Student: The target is a phage tail terminator family protein from Apilactobacillus: MLLELINSKLVDIFGENITIYRENVKAGFEEPAFFVPSSSIKSKPLLNKVYNIVYSCQVIYFPRPDHVNDDIESTELDLTFNFLDLKDYTVHNREFTKSDDALVFTFDIYGWVNPNKEGTKMKNLAN

The starting binder is a nanobody: QVQLQESGGGLVQPGGSLRLSCAASGSISKIKLSGWYRQPPGKQREWVATIVGSSPITYADSVKGRFAISRDNAKNTVYLQMNDLKPEDTAVYYCNALTRRGLSWGQGTQVTVSS

The two are predicted to dock like this:
């Protein structure tokens, strides 16, 4: 669910022709591309049935090999002005780092859930 | 394809330290990104830390300030220095590496933190 929201947002910002990889990529890796690894989850109890949830997320952009600096700069600007929310969730603590010809974008999503043994997916968060 | 082998796991007391190593061999393709993950007993695998090139980038909140990811390019090895270990850090630790050939995973090394 959260990964699908991130992917949809990237498509909204950059268009449908972008390439997005996840941690299950096996068939090669072509640039330019986004790599979206798993998020980390932190929870604190609020009330008997509800937990406060923080999703720490990463989006890593590997730029075109022939235009690295310009492509990173323009991608950072587009994310800065447009990656403000994921559907009904506000994006918090946005940080950008450049490392070894990649743009690393990290952020947090806040929500809350009732415990649910069935799912590893987000459910009824931050309505 | 890059082959990865983790080492350095073991049994340690709470508050102790371990350094995990992830040695890469095989293809000489550039490693673009590497990370550490862990699978606690009876739980799904979870992300721990990410390094892009030689720069540590991000850590899971549960390990910030206690764990440090690093890379030695001369040895083609990624490290995870784990300090102030807690029982909840008990897990099988996996590394991965992203190259132009895709993502490769190691076989895992067990870390057990027990009084």
């Amino acid at each position: 669910m959260l990964l699908e929201l991130i992917n949809s947002k990237l498509v909204d910002i950059f268009g449908e022709n972008i390439t997005i990889y996840r941690e299950n990529v096996k068939a090669g890796f072509e640039e330019p591309a986004f790599f979206v690894p798993s998020s980390s989850i932190k929870s604190k109890p609020l009330l008997n049935k509800v937990y406060n949830i923080v999703y720490s997320c990463q989006v890593i952009y590997f730029p075109r090999p022939d235009h690295v600096n310009d492509d990173i700069e323009s991608t950072e600007l587009d994310l800065t002005f447009n990656f403000l929310d994921l559907k009904d969730y506000t994006v918090h603590n946005r940080e950008f780092t450049k490392s070894d010809d990649a743009l690393v974008f990290t952020f947090d999503i806040y929500g809350w859930v009732n415990p649910n043994k069935e799912g590893t997916k987000m459910k009824n968060l931050a309505n | 394809q890059v082959q990865l082998q983790e080492s350095g796991g073991g049994l340690v007391q709470p508050g102790g330290s371990l350094r995990l190593s992830c040695a890469a061999s095989g293809s000489i393709s550039k490693i673009k990104l590497s990370g550490w993950y862990r699978q606690p007993p009876g739980k799904q695998r979870e992300w721990v830390a990410t390094i892009v090139g030689s720069s540590p980038i991000t850590y899971a909140d549960s390990v910030k300030g206690r764990f440090a990811i690093s890379r030695d390019n001369a040895k083609n090895t990624v490290y995870l220095q784990m300090n102030d270990l807690k029982p909840e850090d008990t897990a099988v630790y996996y590394c991965n590496a992203l190259t132009r050939r895709g993502l490769s995973w190691g076989q895992g090394t067990q870390v057990t933190v027990s009084s």

Where do they meet?

Tutor: On target strands carrying hydrophobic F35, I60, F62 and V104, and on loops bearing V25, F29 and acidic E23, E31, D100 and D101. All structures and outcomes here are computed rather than measured, so they may be mistaken. Numbering is sequential along each chain, not by an antibody scheme.

Student: What does L98W + R101V do in the binder's CDR3?

Tutor: It ranks lower than the start. L98 sat against target F29, F35 and F62, while R101 made a backbone hydrogen bond to target G28. The variant cannot be placed reliably; tryptophan may be too bulky, but neither edit is isolated.

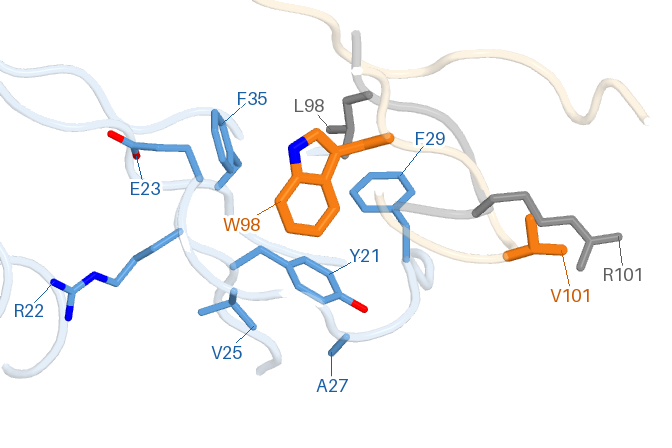
L98W + R101V, with old side chains gray, new ones orange and target residues, including F29 and F35, blue. Each close-up shows one of several predicted models, with close polar atoms joined by dashes; the text counts only contacts that most of the models share.

Student: And T58V + G102P, in CDR2 and CDR3?

Tutor: The modelled interface deteriorates sharply, leaving the pose uncertain. Valine cannot make T58's hydrogen bond to target Q58, and proline might distort the loop where G102 skirted target V25, G28 and F29.

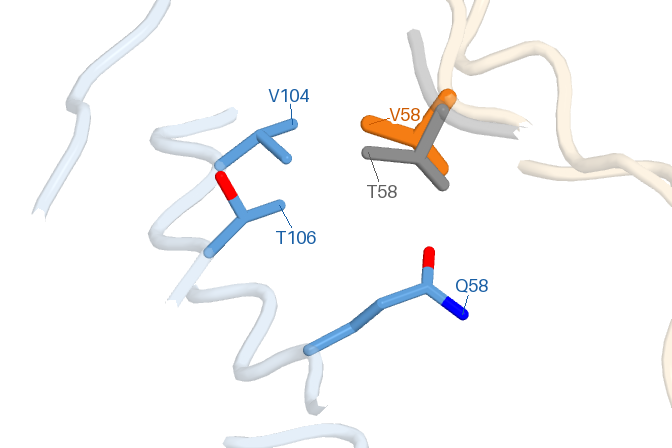
T58V, overlaid on the earlier pose, with target Q58, V104 and T106.

Student: What about K30R in CDR1?

Tutor: The ranking hardly moves, so the starting design stays. Either positive side chain forms a salt bridge with target D100.

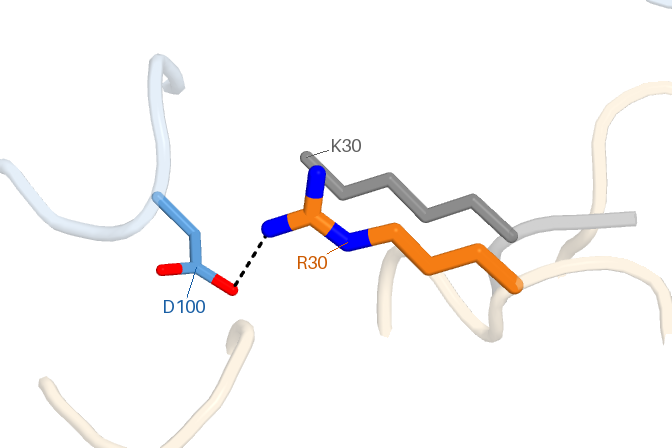
K30R beside target D100.

Student: How does L33I fare in that loop?

Tutor: It ranks worse. Isoleucine keeps target I60 and F62 but loses F35, and binder Y37 lets go of target E23. Branching nearer the backbone probably fits this patch less well.

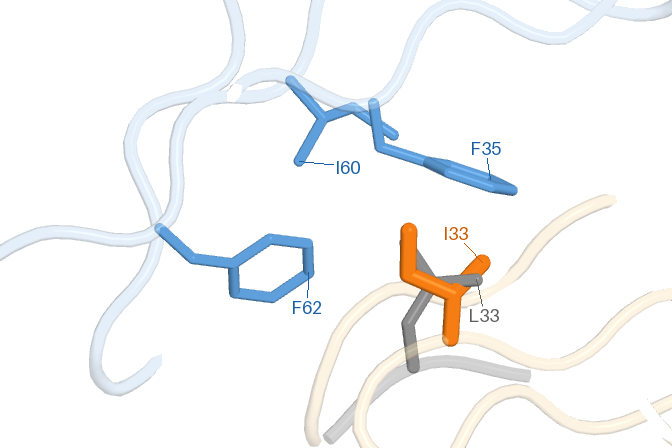
L33I with target F35, I60 and F62.

Student: And P56A in CDR2?

Tutor: Predicted affinity rises, making this the best design so far. Proline had no steady contact, whereas alanine rests against target S99. Binder K30 and D61 gain salt bridges to target D101 and K42 respectively, though binder V52 and I57 lose contacts. Removing proline may let the loop resettle.

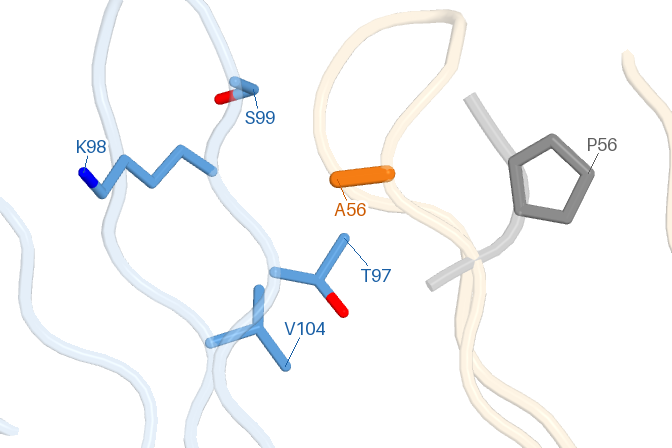
P56A, the old binder overlaid on the new pose, with target T97, S99 and V104.

Student: What if K30R + S55T + T58L + R101E is added?

Tutor: That ranks higher, and all four carry forward. L58 trades a hydrogen bond for packing against target Q58 and V104, and T55 gains hydrogen bonds to target S99. Position 30's salt bridge moves from target D101 to D100, while E101 loses the backbone bond to target G28. The CDR2 contacts plausibly help, but no single edit can take credit.

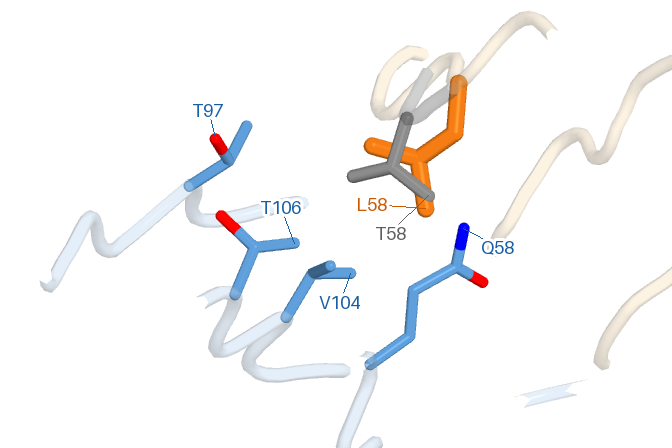
T58L with target Q58, V104 and T106.

Student: From there, what does A56R do?

Tutor: Predicted affinity falls steeply. Alanine by now only grazes the target, while arginine lies against target T97 and V104 and makes a backbone bond to S99. These added contacts don't explain the drop.

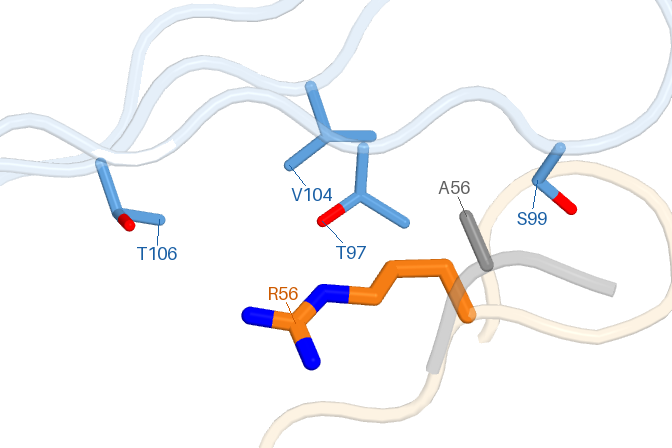
A56R with target T97, S99 and V104.

Student: And L33I + G53E + S54T + T99Q, across all three loops?

Tutor: It ranks far worse, with no dependable pose. L33I was already unfavorable alone, and G53E may bring a repelling charge toward target D100, beside binder S54's backbone bonds.

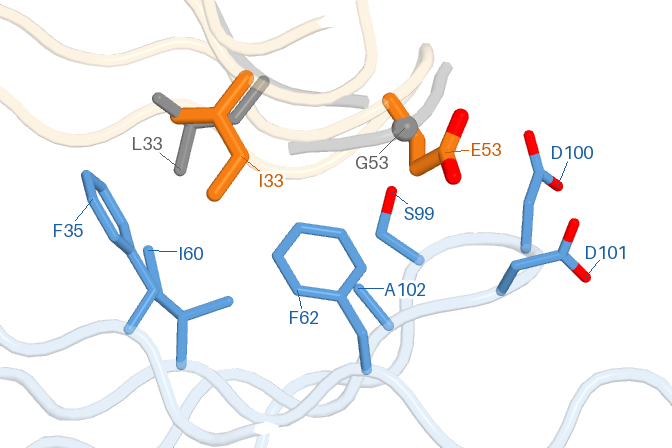
G53E + L33I with target F35, F62, S99 and D100.

Student: What about L58M + L98F + T99L + L103E?

Tutor: The modelled interface deteriorates greatly. Binder positions 58 and 99 keep their contacts, but F98 gives up target F29 and F62 for V25. E103 gains a hydrogen bond to the backbone of target N24 yet stops packing against V25. Disrupted hydrophobic packing in CDR3 is a likely cause.

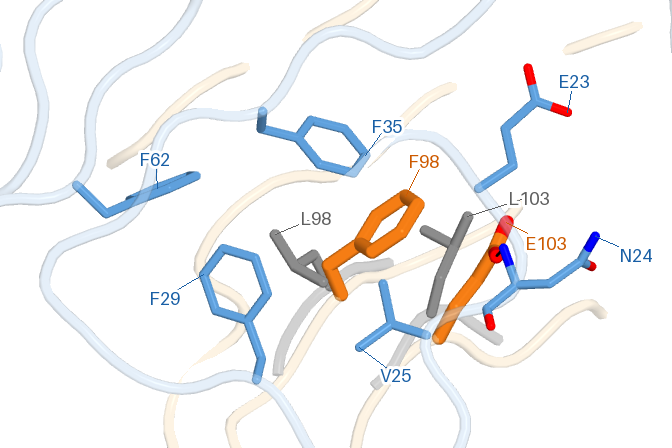
L98F + L103E with target N24, V25, F29, F35 and F62.

Student: How does K32R + L33M do in CDR1?

Tutor: It ranks lower. R32 adds bonds to target D101 but leaves F29, while M33 adds target I60. Covering target F29 may matter more than another salt bridge, although methionine could also be responsible.

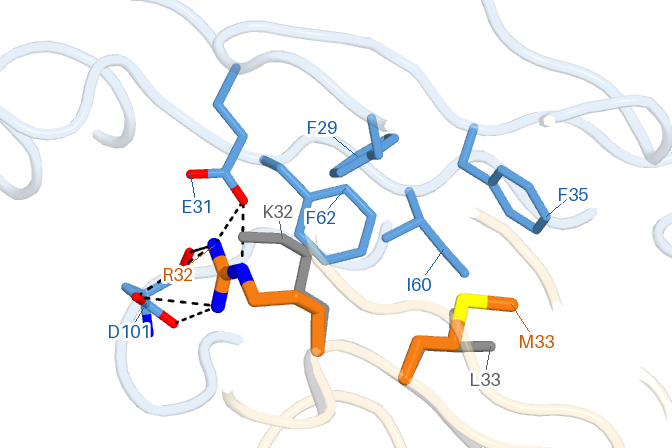
K32R + L33M with target F29, E31, I60 and D101.

Student: And T55I + L103D?

Tutor: Predicted affinity falls a long way, and the binder's placement becomes unclear. Isoleucine lacks the hydroxyl that bonded to target S99, and aspartate puts charge where leucine met target V25. Either could hurt.

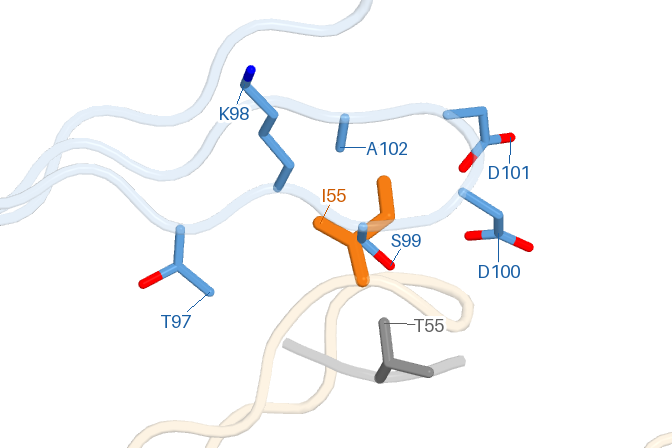
T55I, overlaid on the earlier pose, with target S99 and D100.

Student: What does K32L do alone?

Tutor: It ranks about level and isn't kept. Leucine still covers target F29 and F62, and binder R100 takes over the salt bridge to target E31. The charge at binder position 32 therefore seems dispensable.

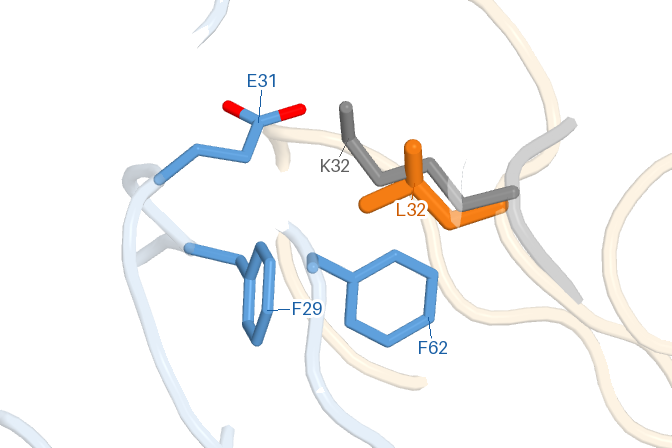
K32L with target F29, E31 and F62.

Student: And V52S + L58Y in CDR2?

Tutor: That variant ranks far lower and finds no convincing pose. V52 nestled against target I60, F62 and V104, which should suit polar serine poorly. Tyrosine may also crowd the space L58 filled.

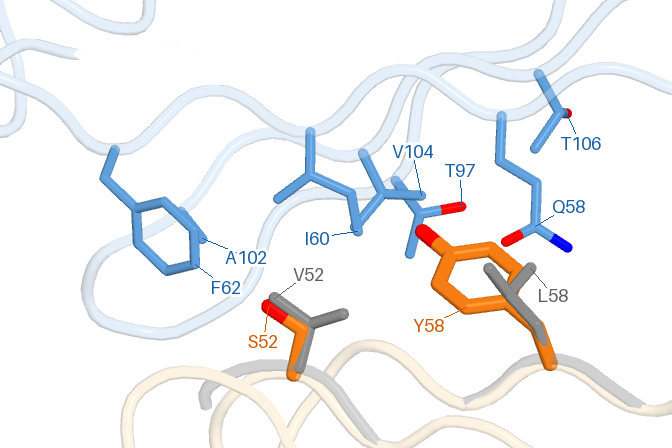
V52S + L58Y, overlaid on the earlier pose, with target Q58, I60, F62 and V104.

Student: What about K32M + R100L?

Tutor: The modelled interface improves, giving a new best design so far. M32 keeps target F29 and F62, L100 keeps the backbone bond to target F29, and both lie against target E31, whose salt bridge passes to binder R30. Some CDR2 backbone bonds are lost. Together the edits may add nonpolar packing while leaving that acid paired.

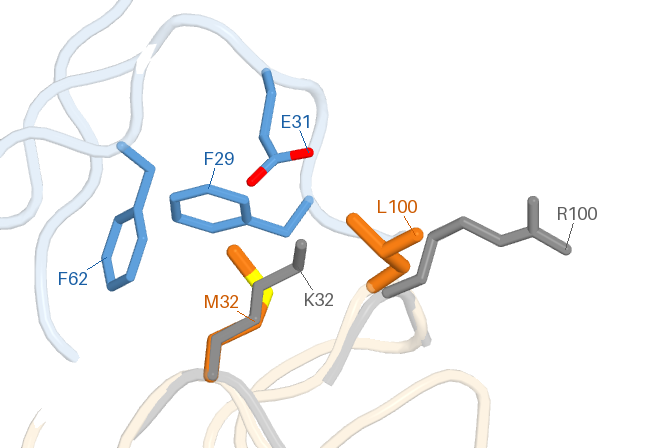
K32M + R100L with target F29, E31 and F62.

Student: Building on that, how does L33F + L103E fare?

Tutor: It ranks much worse, without a reliable pose. Phenylalanine may be too large where L33 met target F35, and glutamate could be repelled by target E23, which L103 touched.

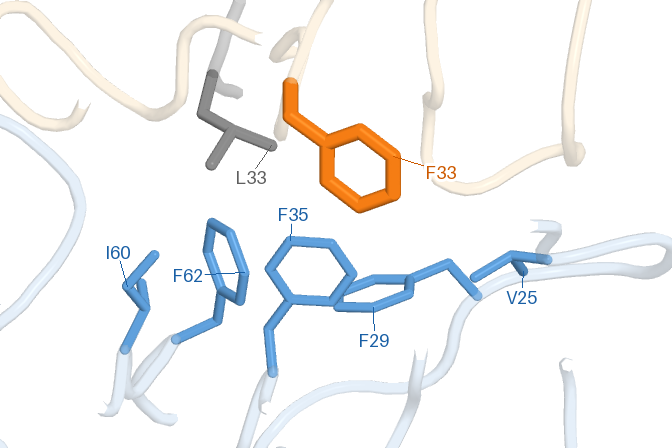
L33F with target F29, F35, I60 and F62.

Student: And L58N + L100S + E101S + L103R?

Tutor: Predicted affinity falls heavily, and no clear pose emerges. Three leucines turn polar, probably sacrificing packing around target V104, E31 and E23, though their effects can't be separated.

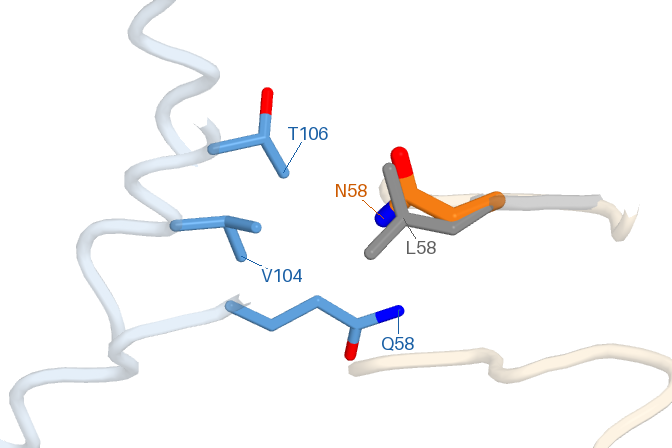
L58N, overlaid on the earlier pose, with target Q58, V104 and T106.

Student: What does L98I do?

Tutor: The modelled interface deteriorates. Isoleucine retains target F29 and F35, but both it and binder V52 lose target F62. Since leucine and isoleucine are the same size, shape appears to matter here.

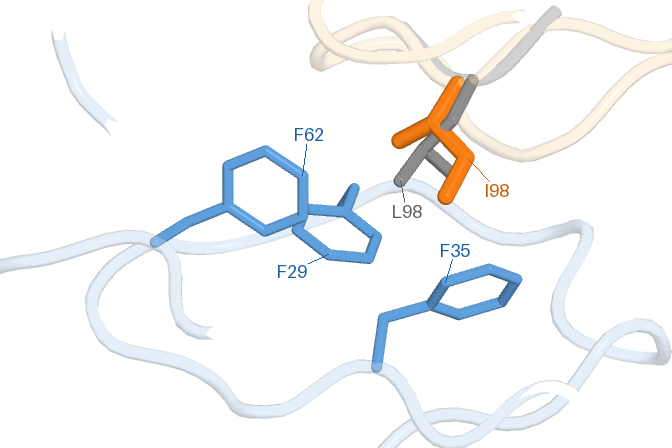
L98I with target F29, F35 and F62.

Student: And L58G + L98I + G102E + L103R?

Tutor: It ranks far lower, with its position on the target unresolved. Besides repeating L98I, it removes the side chain touching target Q58, V104 and T106 and puts charges near target V25. Any of these could contribute.

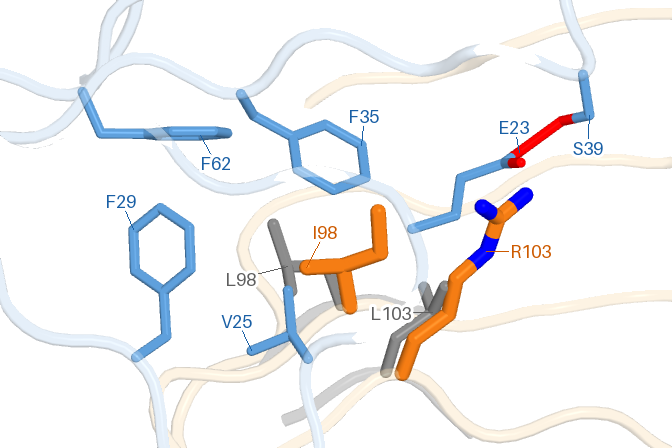
L98I + L103R, overlaid on the earlier pose, with target E23, V25, F35 and F62.

Student: Which design is best overall?

Tutor: The one carrying K30R + K32M + S55T + P56A + T58L + R100L + R101E, which ranks far better than the start and has a confidently predicted interface: QVQLQESGGGLVQPGGSLRLSCAASGSISRIMLSGWYRQPPGKQREWVATIVGSTAILYADSVKGRFAISRDNAKNTVYLQMNDLKPEDTAVYYCNALTLEGLSWGQGTQVTVSS

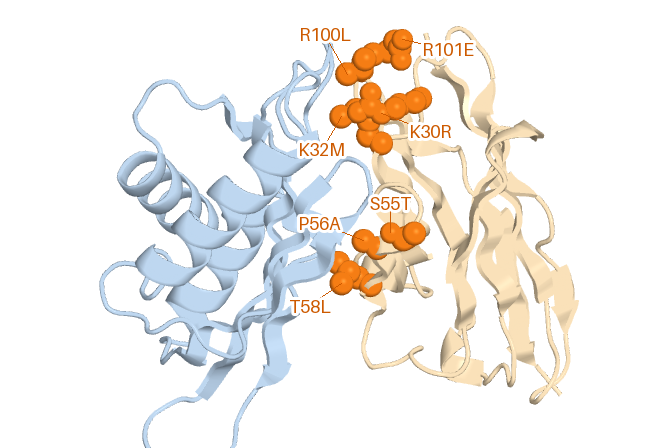
The final complex, target pale blue and binder pale orange, with side chains that differ from the start as orange spheres.

Student: So what does this target want from a binder?

Tutor: The predictions favor well-fitted nonpolar side chains. Binder M32, L33, V52 and L98 cover the patch around target F29, F35, I60 and F62, with leucine preferred over isoleucine at 33 and 98. Binder leucines at 58, 100 and 103 extend the packing to target V104, E31 and E23 respectively.

Around that core, they favor a positive residue at binder position 30 facing the target's acidic loops, hydrogen bonds from CDR2 to target S99 and D100, and backbone bonds from CDR3 to target V25 and F29. At binder position 56, alanine is preferred to proline or arginine.

They disfavor aromatics at binder 33, 58 and 98, serine at 52 and charge at 103, though those edits appear only in combinations, so their individual costs remain uncertain.